Antibody swaps against a bacterial DUF7716 domain

One aspartate stood out on this bacterial DUF7716 domain-containing protein: it sat on a strand just after two other aspartates, and both chains of the starting antibody Fv reached it. Nothing here was measured; all structures and outcomes were computed.

Target: MNSANFKHKIYLIEDFIQLVKQKIERSEKYDPTFFYAIYTKEDSLFLGQKILISNTVSVSDDDSEIYPEDVIAHRFSYSCSDENIQDVIDLAIQQKPNATDGELVHALNHYLEKDNFLDLN

Starting Fv: VH: QVQLQQSGAELVKPGASVKLSCTPSGFPLYGRIIQWVKQRPEQGLEWIGRIVPRYGDLKYDPKFQGKATITADTSSNTAYLQLSSLTSEDTAVYYCASTLRSGYPGGFFFYWGQGTTVTVSS VL: DIEMTQSPSSLGVSVGEKVTMSCKSSQNLFHELKGKNRLAWYQQKPGQSPKLLIYWASTRYSGVPDRFTGTGSGTDFTLTISSVKAEDLAVYYCQQAYKVRATFGAGTKLELK

This is the structural model for those sequences.
Amino acid sequence: MNSANFKHKIYLIEDFIQLVKQKIERSEKYDPTFFYAIYTKEDSLFLGQKILISNTVSVSDDDSEIYPEDVIAHRFSYSCSDENIQDVIDLAIQQKPNATDGELVHALNHYLEKDNFLDLN
Amino acid sequence: QVQLQQSGAELVKPGASVKLSCTPSGFPLYGRIIQWVKQRPEQGLEWIGRIVPRYGDLKYDPKFQGKATITADTSSNTAYLQLSSLTSEDTAVYYCASTLRSGYPGGFFFYWGQGTTVTVSS
Amino acid sequence: DIEMTQSPSSLGVSVGEKVTMSCKSSQNLFHELKGKNRLAWYQQKPGQSPKLLIYWASTRYSGVPDRFTGTGSGTDFTLTISSVKAEDLAVYYCQQAYKVRATFGAGTKLELK
Repeated sequence: MNSANFKHKIYLIEDFIQLVKQKIERSEKYDPTFFYAIYTKEDSLFLGQKILISNTVSVSDDDSEIYPEDVIAHRFSYSCSDENIQDVIDLAIQQKPNATDGELVHALNHYLEKDNFLDLN
Repeated sequence: QVQLQQSGAELVKPGASVKLSCTPSGFPLYGRIIQWVKQRPEQGLEWIGRIVPRYGDLKYDPKFQGKATITADTSSNTAYLQLSSLTSEDTAVYYCASTLRSGYPGGFFFYWGQGTTVTVSS
Repeated sequence: DIEMTQSPSSLGVSVGEKVTMSCKSSQNLFHELKGKNRLAWYQQKPGQSPKLLIYWASTRYSGVPDRFTGTGSGTDFTLTISSVKAEDLAVYYCQQAYKVRATFGAGTKLELK
């Protein structure tokens, strides 16, 4: 899967987590076209939640935040970065290879709220 | 707990340069926005700029362009603030600060380093 | 540029008093996509770095005592300490996060009488 195919789409969070587990939404080499952010309509993450995967937030010359057009059009707000979900999922699977989607969403939500990694064992 | 360890105090001469460091503990540098703040003696807080190490994204307050250079080194997990052409006006405490990971683009300063005092004297 | 104006510049108080301090911004800080005001309050005790107290105008940061309350919206914000303790001697700063370029108010210094 190349970078264009996974961005600008709405997923169920568990479906996107499968892409992250397979590492097909990221590049082995430095490639900014693979950079993304996760956008939500809720303050916390939960199984079955719809999320928008889109470009990162950029900054204008007057210091204003520039959100991707699809984020604005669907009225999503920033949740976390590609690195956040990649780090959490990679560590969680290393700790517990058979972690359920519910456990993975819980680990991600914990990380974003507590600023540390949940121990799944 | 997340902590930001800053380098020690600097006593420097006018015209010199200094490079200050900020090393987070308990998290990788990439997952954060690292910001720098200046506080002159008995004065308030001035935002200098910030870096998003994951993307290499930089922003400076215009007052500090040409004065300040913000960098990050992922291999040492350390962010840097370099100040050039020092004058007495640069005598201050310099703080690094960090957002929560979920706080971007939120721009709030959740964690602060202990500060580095820079004294510019002839 | 978003200017942040704090008042008063200093306040003398006794332990147990209720205190309020004001922060006004030159622009509306309400962010429609997030549905929250991009305003924070920090406490800086003598010789220490600042510490976050309140973010999104009214949300207490973890570990902050509930005697600290942030209120307000738009351009007018207030920090209230319901019953001042001796340990609350500090300068209090507000900060806007509506734009990436952060700006801070000049601070309100809380002093014990």

Numbering is sequential along each chain. Binder residues are marked VH or VL, and unmarked residues, such as that aspartate, D63, are the target's. The baseline is the best design at each step.

Step 1 made three VH swaps: Y to F at position 55, K to R at 59 and S to G at 102. The variant showed a predicted affinity gain and became the baseline. In CDR-H2, arginine kept lysine's D63 salt bridge and added hydrogen bonds to the V59 and S60 backbone, as its branched tip allows. Phenylalanine still lay against F35 but lost the D82 hydrogen bond, and glycine gave up L112. No swap could be credited alone.

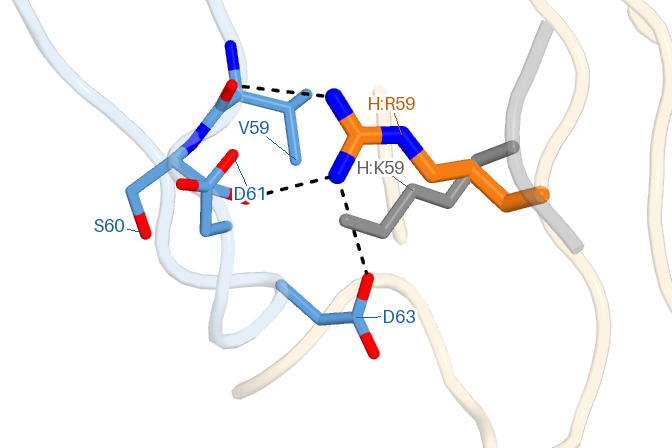
VH K to R at position 59 beside V59, S60, D61 and D63, with the old side chain gray, the new one orange and target residues blue. The close-ups each come from a single predicted structure, whose polar contacts are dashed; the text follows the consensus of the predictions, so the two can differ.

Step 2 swapped R to H at VH position 101 and H to D at VL 31. Calculations indicated that the pair favored complex formation, and it was carried forward. In CDR-H3, histidine traded arginine's D87 salt bridge and hydrogen bonds to N84 and Y111 for packing and a backbone hydrogen bond at L112, still touching Y111. VL D31 largely let go of Y67. These contacts did not readily explain the gain.

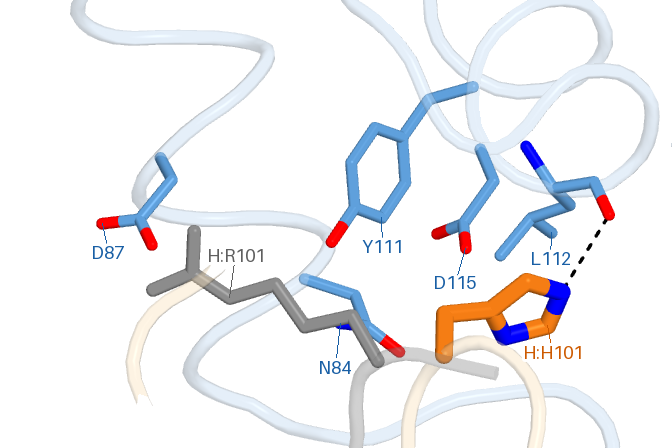
VH R to H at position 101, with N84, D87, Y111, L112 and D115.

Step 3 swapped R to K at VH position 54 and R to G at VL 38. The model had this variant binding less tightly, so the baseline stayed. Lysine kept the salt bridges to D82 and E83. Glycine, lacking a side chain, lost the E65 salt bridge and Y67 hydrogen bond in CDR-L1, the likelier cost.

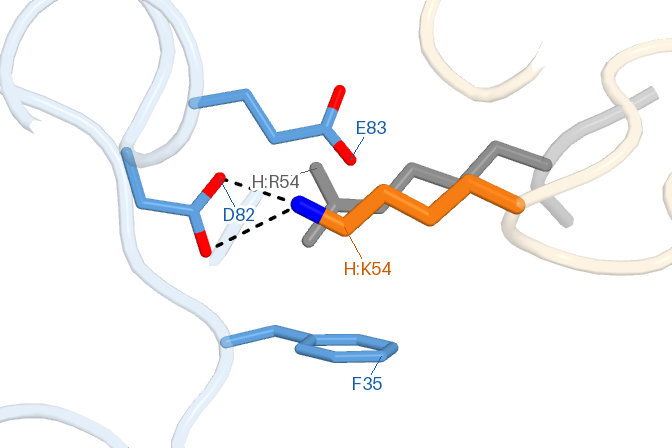
VH R to K at position 54, with F35, D82 and E83.

Step 4 swapped P to A at VH position 105, L to V at VL 33 and K to E at VL 99. Computationally, it bound very unfavorably compared with the baseline and was dropped. No reliable pose emerged. Proline and leucine had both rested on Y67 and were replaced by smaller residues, while glutamate may have been repelled by D62, the lysine's former partner.

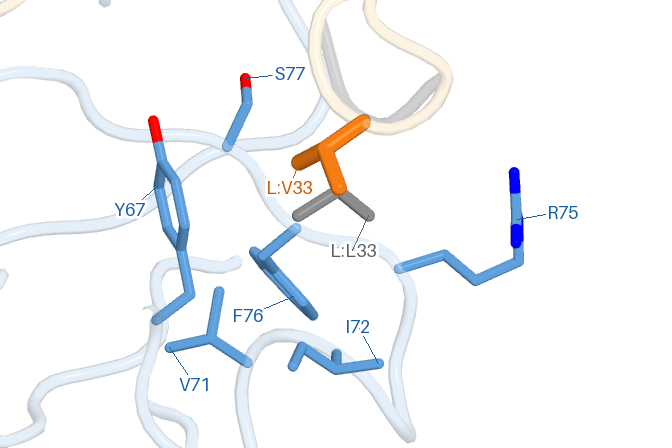
VL L to V at position 33, overlaid on the earlier pose, with Y67, I72 and R75.

Step 5 swapped R to K at VH position 59 and L to I at VL 33. Predicted affinity fell steeply, and neither was kept. Lysine retained the D63 salt bridge but lost the V59 and S60 contacts. Isoleucine, branching closer to the backbone, held Y67 and I72 but missed R75.

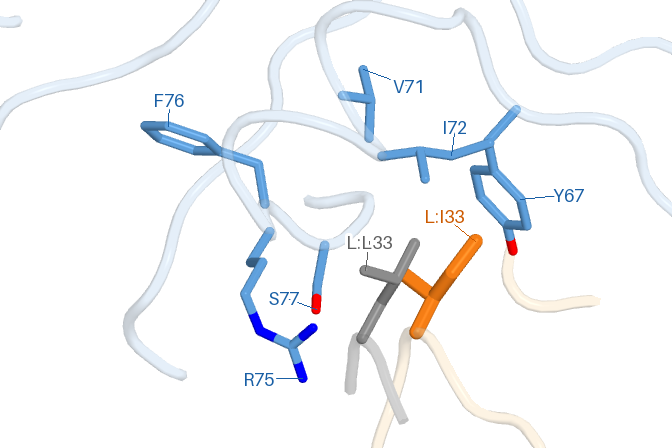
VL L to I at position 33, with Y67, I72 and R75.

Step 6 swapped R to K at VH position 32, Y to F at VH 104 and V to I at VL 100. Together they hindered modelled binding and were set aside. Lysine still paired with D115, and both hydrophobic replacements extended their packing to E65, while VL K99 stopped packing against D63. Crowding a carboxylate with nonpolar groups may have been costly.

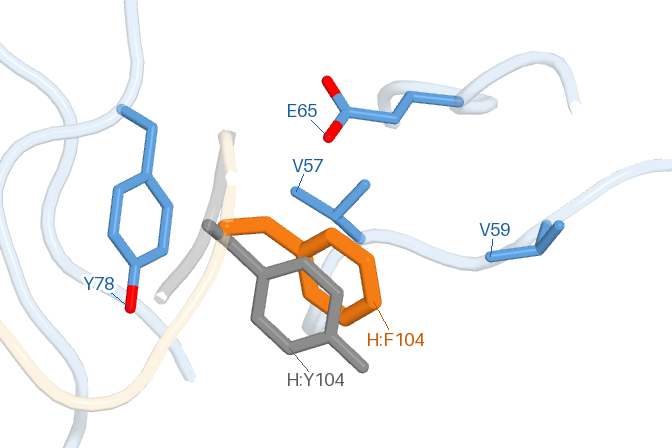
VH Y to F at position 104, with V57, V59, E65 and Y78.

Step 7 swapped R to Y at VH position 59, R to K at VL 38 and K to D at VL 99. The variant showed a large predicted affinity loss and was discarded. Its pose was too uncertain to read, but the original residues had paired with D63, E65 and D62, respectively. Removing one positive charge and reversing another plausibly suited this acidic stretch poorly.

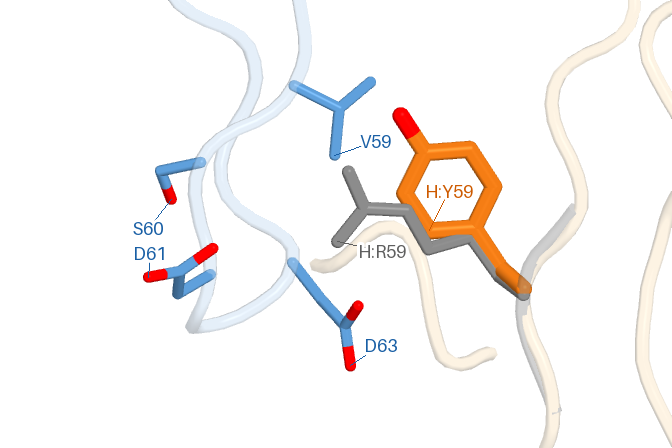
VH R to Y at position 59, overlaid on the earlier pose, with V59, S60, D61 and D63.

Step 8 swapped R to K at VH position 59 and H to L at VH 101. Calculations indicated that this strongly disfavored complex formation, and the baseline held. Lysine kept most of arginine's contacts but missed the V59 backbone. Leucine exchanged L112 for N84 and D115, and VH F55 left T56. These modest shifts hardly explained so large a loss.

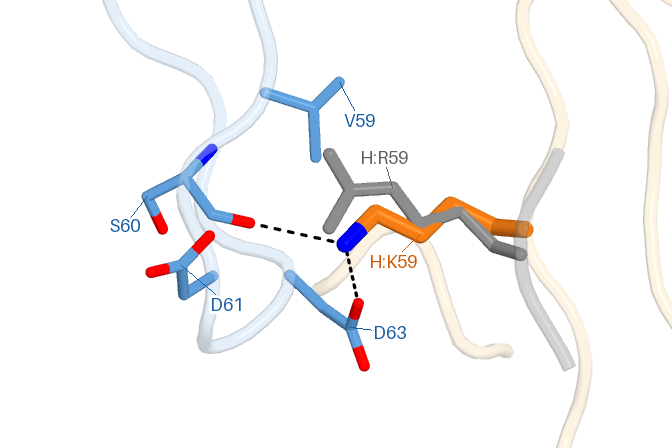
VH R to K at position 59, with V59, S60, D61 and D63.

Step 9 made three VH swaps: F to Y at position 55, R to K at 59 and H to T at 101. The variant was predicted to bind much less tightly and was dropped. Tyrosine regained D82 and threonine hydrogen-bonded to D115, but lysine touched only D63, and VH R54 lost its E83 salt bridge. The recurring lysine was a suspect, though never tested alone.

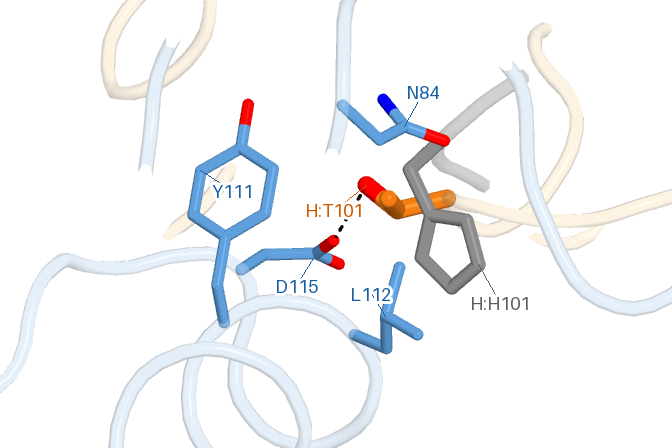
VH H to T at position 101, with N84, Y111, L112 and D115.

Step 10 swapped D to W at VH position 57 and K to N at VL 34. In the model it bound far less favorably than the baseline, which stayed. Both original residues had only grazed the target. Tryptophan now met S58 and asparagine remained peripheral, but VL L33 lost R75 and VL R101 stopped packing against D63, suggesting that the added bulk or lost charge disturbed the wider fit.

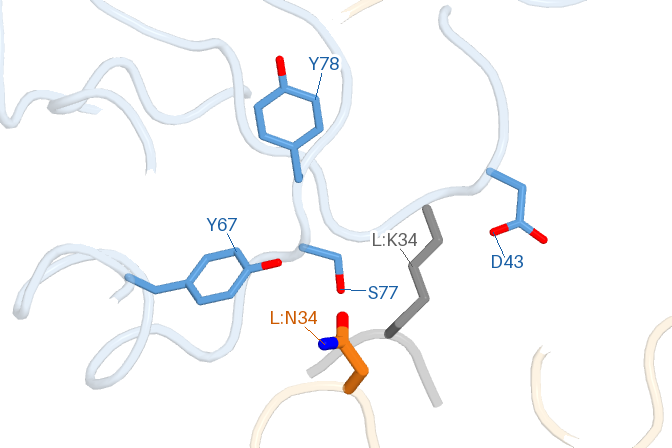
VL K to N at position 34, with D43, Y67, S77 and Y78.

Step 11 swapped F to R at VH position 55 and R to K at VL 101. Computed affinity fell sharply, and both were discarded. Arginine touched F35 but not T56, perhaps a poor substitute for an aromatic ring there. In CDR-L3, the shorter lysine lay against D63 without arginine's salt bridge.

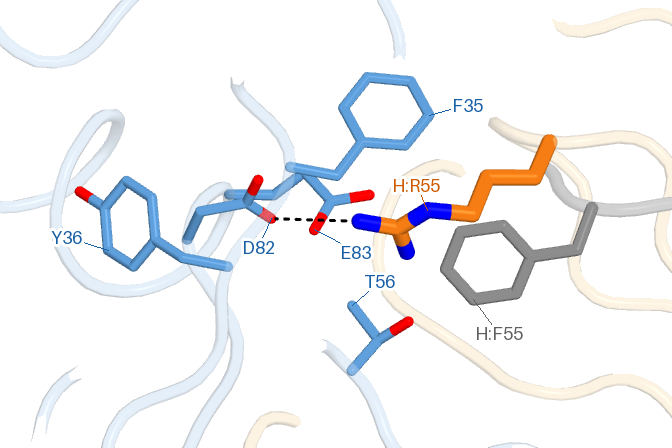
VH F to R at position 55, with F35, T56, D82 and E83.

Step 12 swapped R to E at VH position 54, D to E at VH 57 and L to G at VL 33. The set greatly hindered predicted binding and was not kept. The complex could not be placed with confidence. Glutamate at VH 54 would presumably face repulsion from D82 and E83, and glycine removed the side chain that had covered Y67, I72 and R75.

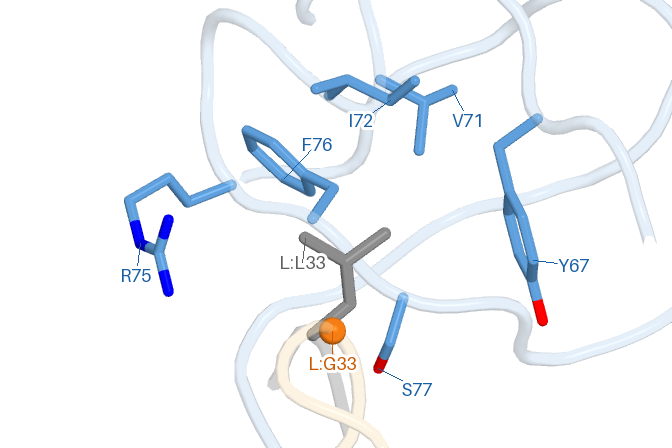
VL L to G at position 33, overlaid on the earlier pose, with Y67, I72 and R75.

Step 13 swapped H to K at VH position 101, G to H at VH 103 and F to L at VL 30. The variant showed a predicted affinity gain and became the baseline. VH K101 left Y111 and L112, forming a D87 salt bridge and a backbone hydrogen bond to N84. Nearby, VH G102 hydrogen-bonded to Y78, and VH Y104 moved from Y78 to S81 and E83. The other two swaps made no lasting contact but may have shaped their loops.

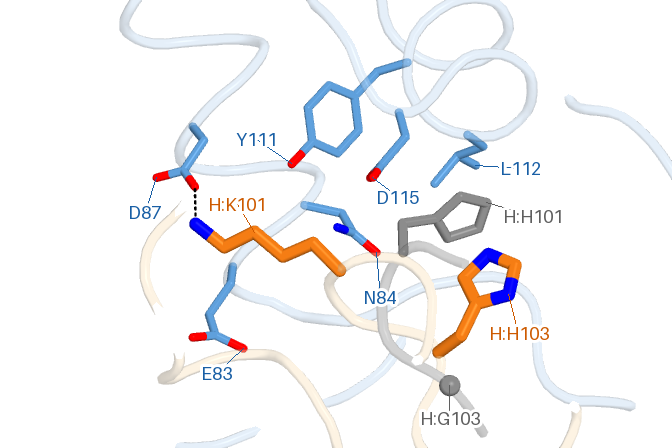
VH H to K at position 101 and G to H at 103, with E83, N84, D87 and Y111.

Step 14 made three VH swaps: G to K at position 31, R to N at 59 and G to Q at 102. Calculations indicated that they disfavored complex formation, so the baseline held. VH K31 paired with D87, but VH K101 lost that bridge. The short, neutral asparagine only brushed V59 and D63. Glutamine forfeited glycine's Y78 bond, and VH Y104 lost S81 and E83, perhaps because the loop was crowded.

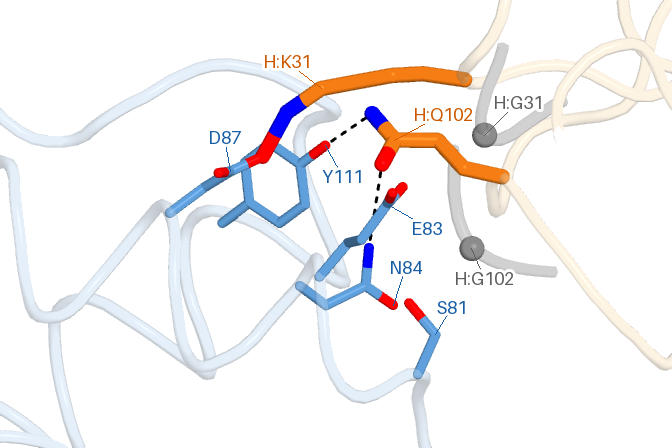
VH G to Q at position 102 and G to K at 31, with S81, E83, N84 and D87.

The best design came from step 13, accumulated the swaps of steps 1, 2 and 13, and was predicted to bind far better than the start, with a confidently modelled interface.

Final Fv: VH: QVQLQQSGAELVKPGASVKLSCTPSGFPLYGRIIQWVKQRPEQGLEWIGRIVPRFGDLRYDPKFQGKATITADTSSNTAYLQLSSLTSEDTAVYYCASTLKGHYPGGFFFYWGQGTTVTVSS VL: DIEMTQSPSSLGVSVGEKVTMSCKSSQNLLDELKGKNRLAWYQQKPGQSPKLLIYWASTRYSGVPDRFTGTGSGTDFTLTISSVKAEDLAVYYCQQAYKVRATFGAGTKLELK

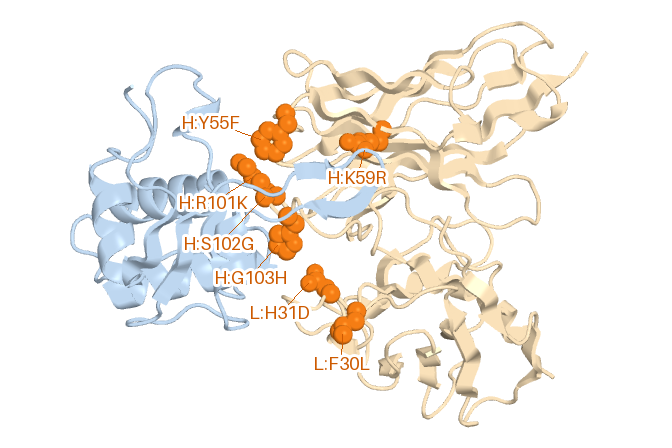
The final complex, with the target pale blue, the binder pale orange and side chains differing from the start as orange spheres.

The predictions favored positive side chains facing the target's acids: VH R59 and VL R101 at D63, VL K99 at D62, VL R38 at E65, VL K36 at D43, VH R54 at D82 and E83, and VH R32 at D115. Every variant replacing VH R59 fared worse, suggesting a preference for arginine's reach to the V59 and S60 backbone. VH K101 paired with D87, although histidine had also featured in a gain without that bridge.

Between the charges, the models favored VH F55 against F35, VL L33 against Y67, VH P105 against Y78, VL V100 against V59, tyrosine at VH 104 and glycine at VH 102. They argued against acids at VH 54 or VL 99, shrinking VL 33 or VL 38, and assuming that lysine can replace arginine. Since swaps always came in groups, each single-position preference remains an inference.